# Designing a minibinder for a VapC toxin

The target is a VapC family toxin from a type II toxin-antitoxin system of Mucilaginibacter. Its binding site spans helices, strands and loops, with both hydrophobic and polar side chains.

Target sequence: MQFLIDTHVLIWYLDGSEKLPDRIRNIINDTDNDIIVSIVSLWEVVIKTSKHKRLSIDITFADVYNHIVDRDYLLLNVSLQHLNTLETLTLHHGDPFDRMLIAQALTEGLTIISADRQFDAYPANVSW

Starting binder, 84 residues: SEEKREKIREFLDQSQILTDQYFSLKKEIKQVKKEIKESDGFASKEAKEERLKSLKKLSKFLTKQFVELEFHGFEMFLEEMAEN

Folding the sequences together gives this model.
Amino acid sequence: MQFLIDTHVLIWYLDGSEKLPDRIRNIINDTDNDIIVSIVSLWEVVIKTSKHKRLSIDITFADVYNHIVDRDYLLLNVSLQHLNTLETLTLHHGDPFDRMLIAQALTEGLTIISADRQFDAYPANVSW
Amino acid sequence: SEEKREKIREFLDQSQILTDQYFSLKKEIKQVKKEIKESDGFASKEAKEERLKSLKKLSKFLTKQFVELEFHGFEMFLEEMAEN
Repeated sequence: MQFLIDTHVLIWYLDGSEKLPDRIRNIINDTDNDIIVSIVSLWEVVIKTSKHKRLSIDITFADVYNHIVDRDYLLLNVSLQHLNTLETLTLHHGDPFDRMLIAQALTEGLTIISADRQFDAYPANVSW
Repeated sequence: SEEKREKIREFLDQSQILTDQYFSLKKEIKQVKKEIKESDGFASKEAKEERLKSLKKLSKFLTKQFVELEFHGFEMFLEEMAEN
């Protein structure tokens, strides 16, 4: 099954955080699942680190990047189709990172793993 | 502007080429990993593990180029949003 994980989920996984439920950790660890990380999530890590608003005290961009490469997660770029879908989305909130993740999930038919209940306002499938 | 629209189109074209290469490589890596897991011969397994090592080395190279191109495109996108 294919899952698009958000930035916080990825950080919590790397950090061993208790905020990540065992059910979600098991989904990520299951080798039969395709774990997909958006390029937008990598960009979010870079931006928040440079603004001193870090997603984690101990997790760096290099940690995130190396983990993706080492575990062979699928890194999903932004395509023209994703941008077309984004144009059609109603502006429910202002976070461009979240809106892009939703557009990508809708376009690709992916289930999003995120604790953020704001995703529930969109027609995307969300798992937590 | 027309000049920025053309740069975005060039970016999307280049991104598609790298995307096809990247995803094709990731499929091959996944397939080789599956073959290693199902292998019952040491010599056959060793040859496949050597291929996997080569594929992962190429994957590191392509991932770097992929991320660098996509970050450039993302900066262009943010500039367009800020100009609104």

The binder's first helix runs past the target's Leu74 to Leu80, while its second faces Ile39, Trp43 and Tyr65. All structures and binding outcomes here come from computation, not experiment. Each mutant is built on and compared with the reference, the best design so far.

## 1. F71R and F74L

What happens when two phenylalanines in the binder's second helix become arginine and leucine?

Result: a predicted loss, and the mutant cannot be placed reliably. In the reference, Phe71 rests against the target's Ile39, Leu42, Trp43, Val46 and Phe61, and Phe74 against Trp43. A charge probably suits that hydrophobic patch poorly, though the changes are not separated here.

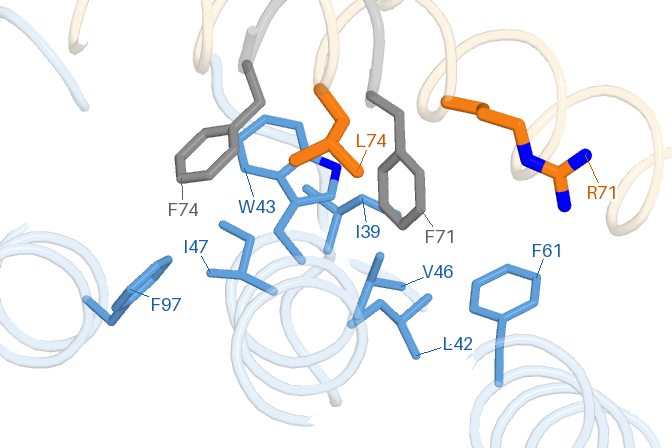
F71R and F74L near the target's Ile39, Leu42, Trp43 and Val46, with old side chains gray, new ones orange and target residues blue. These views use one predicted model apiece and draw its polar contacts as dashes; the text goes by what most predictions agree on, which may be fewer bonds.

## 2. F11Y and F74L

What if F74L is paired with a tyrosine in the first helix?

Result: a large predicted gain, making this the reference. Leu74 keeps the contact with the target's Trp43 and adds Ile39 and Val40, so its branched shape may fit better than a ring. Tyr11 grazes the target's Val78, where Phe11 had no consistent partner. Either change could be responsible.

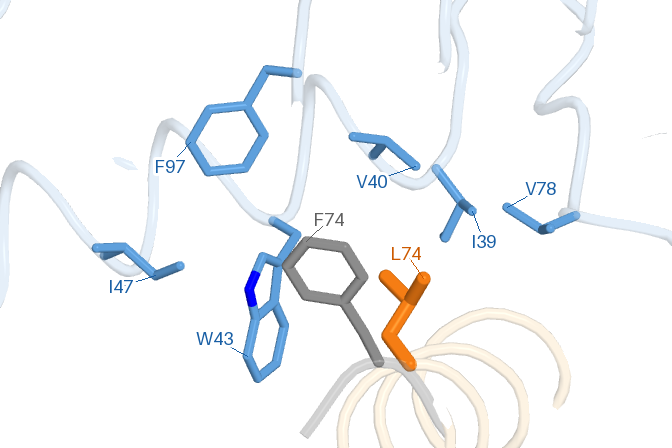
F74L beside the target's Ile39, Val40 and Trp43.

## 3. K33R and F71N

How does the binder fare with arginine at 33 and asparagine at 71?

Result: predicted affinity falls sharply, leaving no trustworthy binding geometry. Arginine could in principle keep Lys33's salt bridge to the target's Asp72. The likelier cause is small, polar asparagine replacing a ring on the hydrophobic patch.

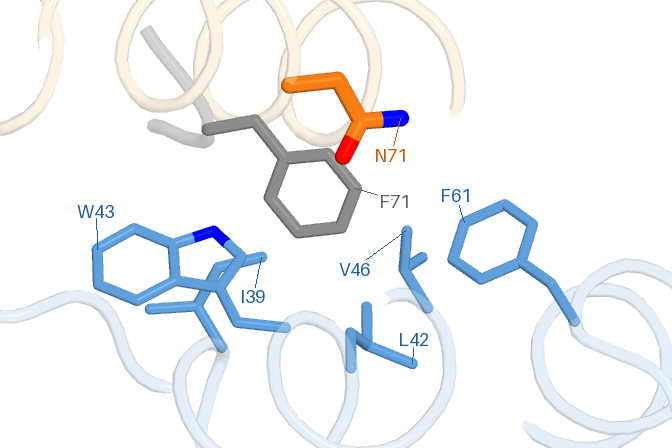
F71N with the target's Ile39, Leu42, Trp43 and Val46.

## 4. V67I and E70D

What comes of enlarging the binder's Val67 and shortening its Glu70?

Result: computed binding goes down. Ile67 keeps valine's contacts and adds the target's Leu75. Asp70 trades a hydrogen bond to the target's Asn77 for one to the Val78 backbone, while the binder's Lys26 loses its salt bridge to Asp72. The pair may shift how the helices sit.

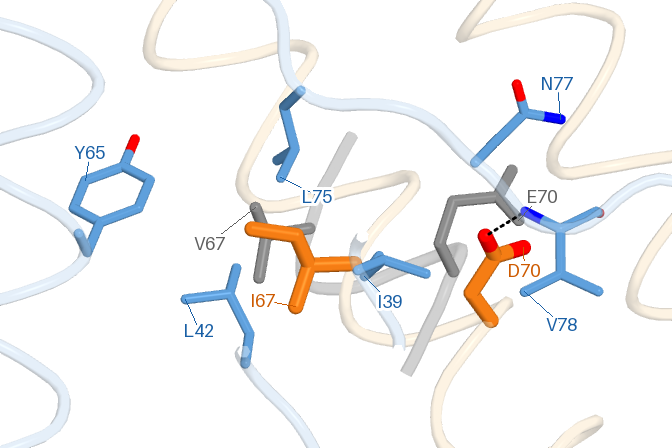
V67I and E70D near the target's Ile39, Tyr65, Leu75 and Asn77.

## 5. F71Y

What does adding a hydroxyl to the binder's Phe71 do?

Result: a large predicted loss. Tyr71 still meets the target's Trp43 and Val46 but loses Ile39, Leu42 and Phe61. The hydroxyl probably finds no room or partner there, displacing the ring.

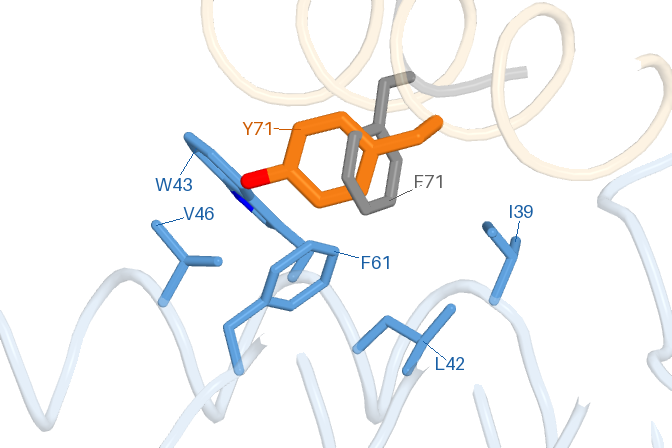
F71Y among the target's Ile39, Leu42, Trp43, Val46 and Phe61.

## 6. F61V and E70H

What follows from valine at binder position 61 and histidine at 70?

Result: predicted affinity rises, and both changes enter the reference. His70 lies against the target's Ile39 and Asn77 without glutamate's hydrogen bond, and the binder's Ser15 now bonds to Asn77 in place of Thr19. A mostly neutral ring may suit Ile39 better than a charge. Neither residue at 61 consistently touches the target, but that change could act indirectly.

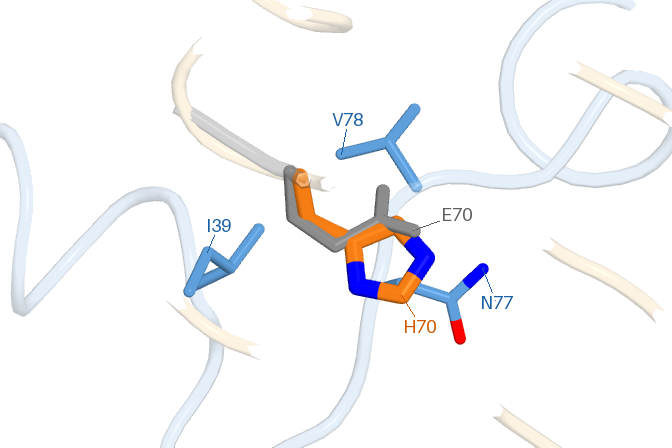
E70H beside the target's Ile39, Asn77 and Val78.

## 7. F71L and L78V

What if the binder's Phe71 and Leu78 both shrink but stay hydrophobic?

Result: computed binding goes down. Leu71 holds the target's Ile39 and Trp43 but no longer reaches Leu42 or Val46. Val78 rests on Trp43, which Leu78 only brushed. Poorer coverage of the patch plausibly explains the pair's cost.

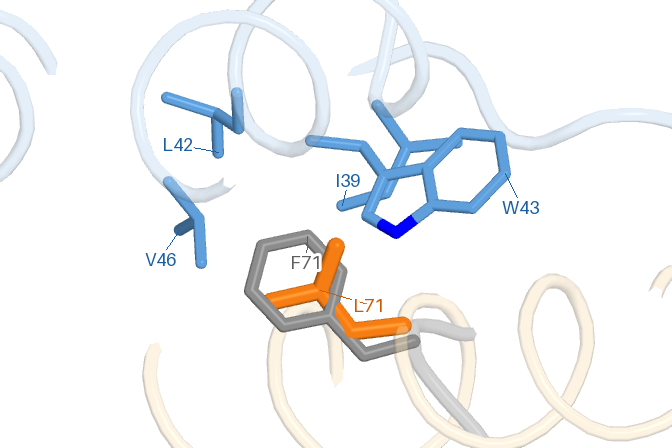
F71L with the target's Ile39, Leu42, Trp43 and Val46.

## 8. T63S

What is the effect of removing a methyl group from the binder's Thr63?

Result: predicted affinity is about level, so the reference keeps threonine. Ser63 only skims the target's Tyr65 and Val69, which threonine met more fully. That packing appears to contribute little.

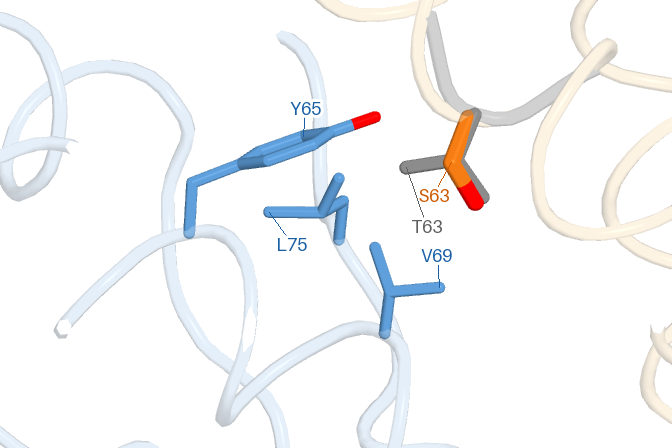
T63S near the target's Tyr65 and Val69.

## 9. V67L

How does leucine compare with valine at binder position 67?

Result: a predicted loss. Leu67 keeps the target's Leu42 and gains Tyr65 and Leu75, but gives up Ile39. The hydrogen bond from the binder's Ser15 to Asn77 also disappears. As with isoleucine earlier, extra bulk may nudge the binder out of position.

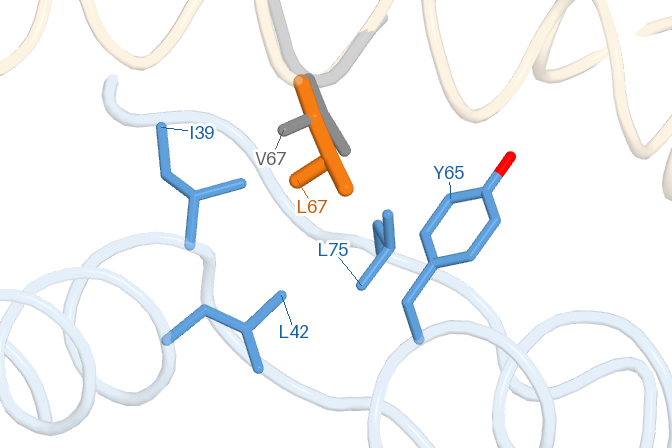
V67L among the target's Ile39, Leu42, Tyr65 and Leu75.

## 10. F71R

What does arginine at binder position 71 do on its own?

Result: computed binding drops steeply, and the mutant's placement is uncertain. This change alone is enough, probably because it puts a charge where the ring covered the target's Ile39, Leu42, Trp43 and Val46.

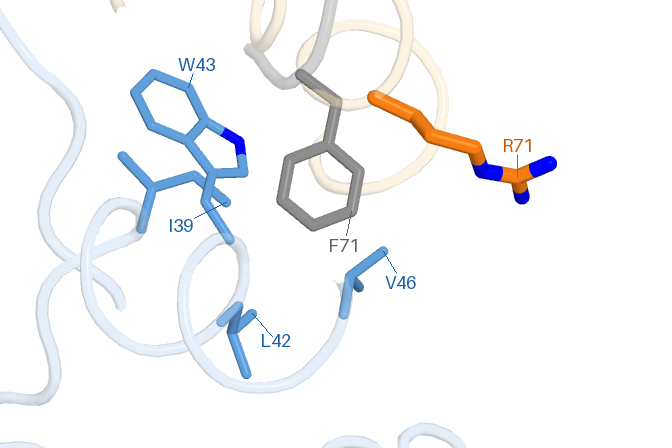
F71R with the target's Ile39, Leu42, Trp43 and Val46.

## 11. K30E and F71K

What happens when the binder's Lys30 becomes acidic and its Phe71 basic?

Result: a large predicted loss, with no dependable model of the complex. Lys30 formed a salt bridge with the target's Asp34 and a hydrogen bond to the Asp32 backbone, so glutamate could be repelled. Lysine at 71 brings charge to the hydrophobic patch. Both may contribute.

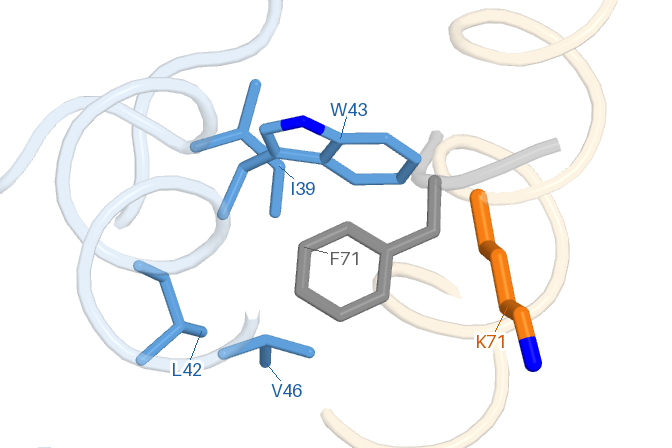
F71K, with the mutant laid onto the earlier design's pose, near the target's Ile39, Leu42, Trp43 and Val46.

## 12. T19N

How does asparagine fare in place of the binder's Thr19?

Result: computed binding goes up, and this becomes the reference. Thr19 made only glancing contact with the target's Asn77, whereas Asn19 hydrogen-bonds to it as Ser15's bond lapses. The amide's longer reach probably gives a better-placed bond.

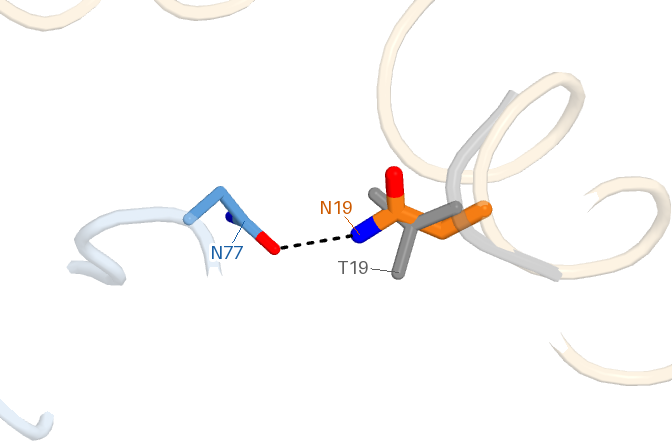
T19N beside the target's Asn77.

## 13. F71K

What about lysine at binder position 71, with Lys30 left in place?

Result: predicted affinity falls a long way. Of the ring's target partners, Lys71 retains only Trp43, and Asn19's bond to Asn77 is lost too. A flexible, charged chain seems unable to seat the helix as phenylalanine does.

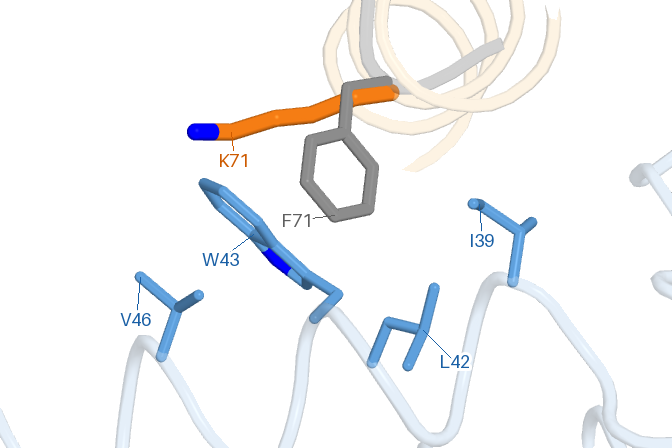
F71K with the target's Ile39, Leu42, Trp43 and Val46.

## 14. Y11T

What happens when the binder's Tyr11 becomes threonine?

Result: a large predicted loss. Tyr11 touches the target's Asn77 and Val78 only lightly, and Thr11 has no lasting contact, which hardly explains so big an effect. The binder's Leu12 also loses Leu80, and Asn19 its bond to Asn77, so the ring may help position the first helix.

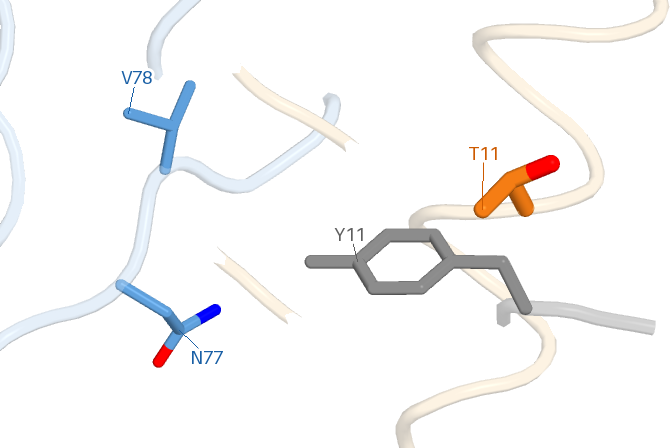
Y11T near the target's Asn77 and Val78.

## 15. K60R

How does arginine compare with the binder's Lys60?

Result: computed binding is essentially unchanged, and lysine stays. Arg60 keeps the contact with the target's Val69, adding hydrogen bonds with Tyr65 and Asn66 and a salt bridge to Asp70. These may merely replace interactions with water.

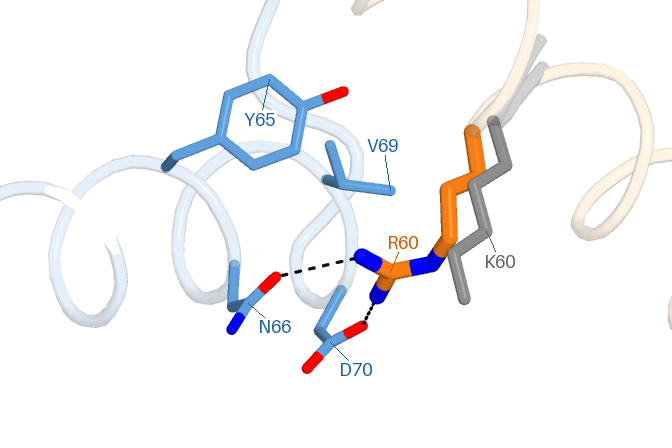
K60R among the target's Tyr65, Asn66, Val69 and Asp70.

## 16. K26Q and L74M

What comes of glutamine at binder position 26 and methionine at 74?

Result: predicted affinity falls. Gln26 stays against the target's Leu74 but lacks lysine's salt bridge to Asp72. Met74 meets the target's Val40 and Trp43, as leucine did. The missing charge is the visible difference, though methionine's flexibility could also cost something.

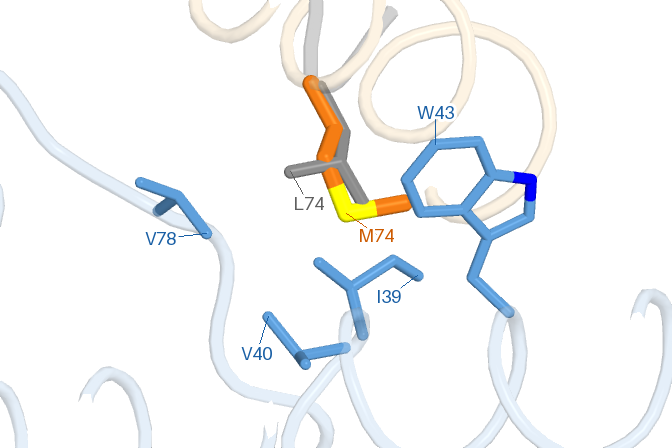
L74M near the target's Val40 and Trp43.

## What this target wants from a binder

The best design is mutant 12, carrying F11Y, T19N, F61V, E70H and F74L. It shows a large predicted gain over the start and a confidently modelled interface.

Final sequence: SEEKREKIREYLDQSQILNDQYFSLKKEIKQVKKEIKESDGFASKEAKEERLKSLKKLSKVLTKQFVELHFHGLEMFLEEMAEN

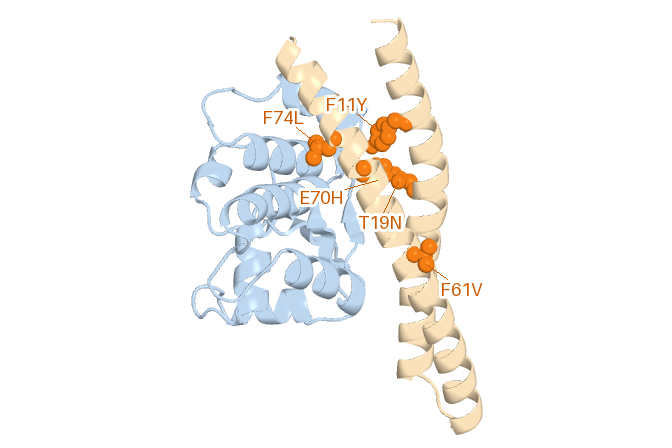
The final complex, with the target pale blue, the binder pale orange and side chains that differ from the start as orange spheres.

Above all, the predictions favor phenylalanine at binder position 71, covering the target's Ile39, Leu42, Trp43 and Val46. Every mutant with a charged, polar or smaller residue there fares worse, as does the one with tyrosine. Nearby, they favor compact valine at 67 over larger side chains. Leucine at 74, against the target's Val40 and Trp43, and histidine at 70, against Ile39 and Asn77, both belong to favored pairs of changes, so their individual worth is uncertain.

On the first helix, the predictions favor asparagine at 19 to hydrogen-bond with the target's Asn77, and tyrosine over threonine at 11. The binder's Lys26, Lys30, Lys33 and Lys56 form salt bridges with the target's Asp34 or Asp72 and look worth keeping, though none is tested alone. Positions 60 and 63 tolerate conservative changes.

Avoid polarity on the hydrophobic patch, extra bulk at 67, and the assumption that added contacts will raise predicted affinity.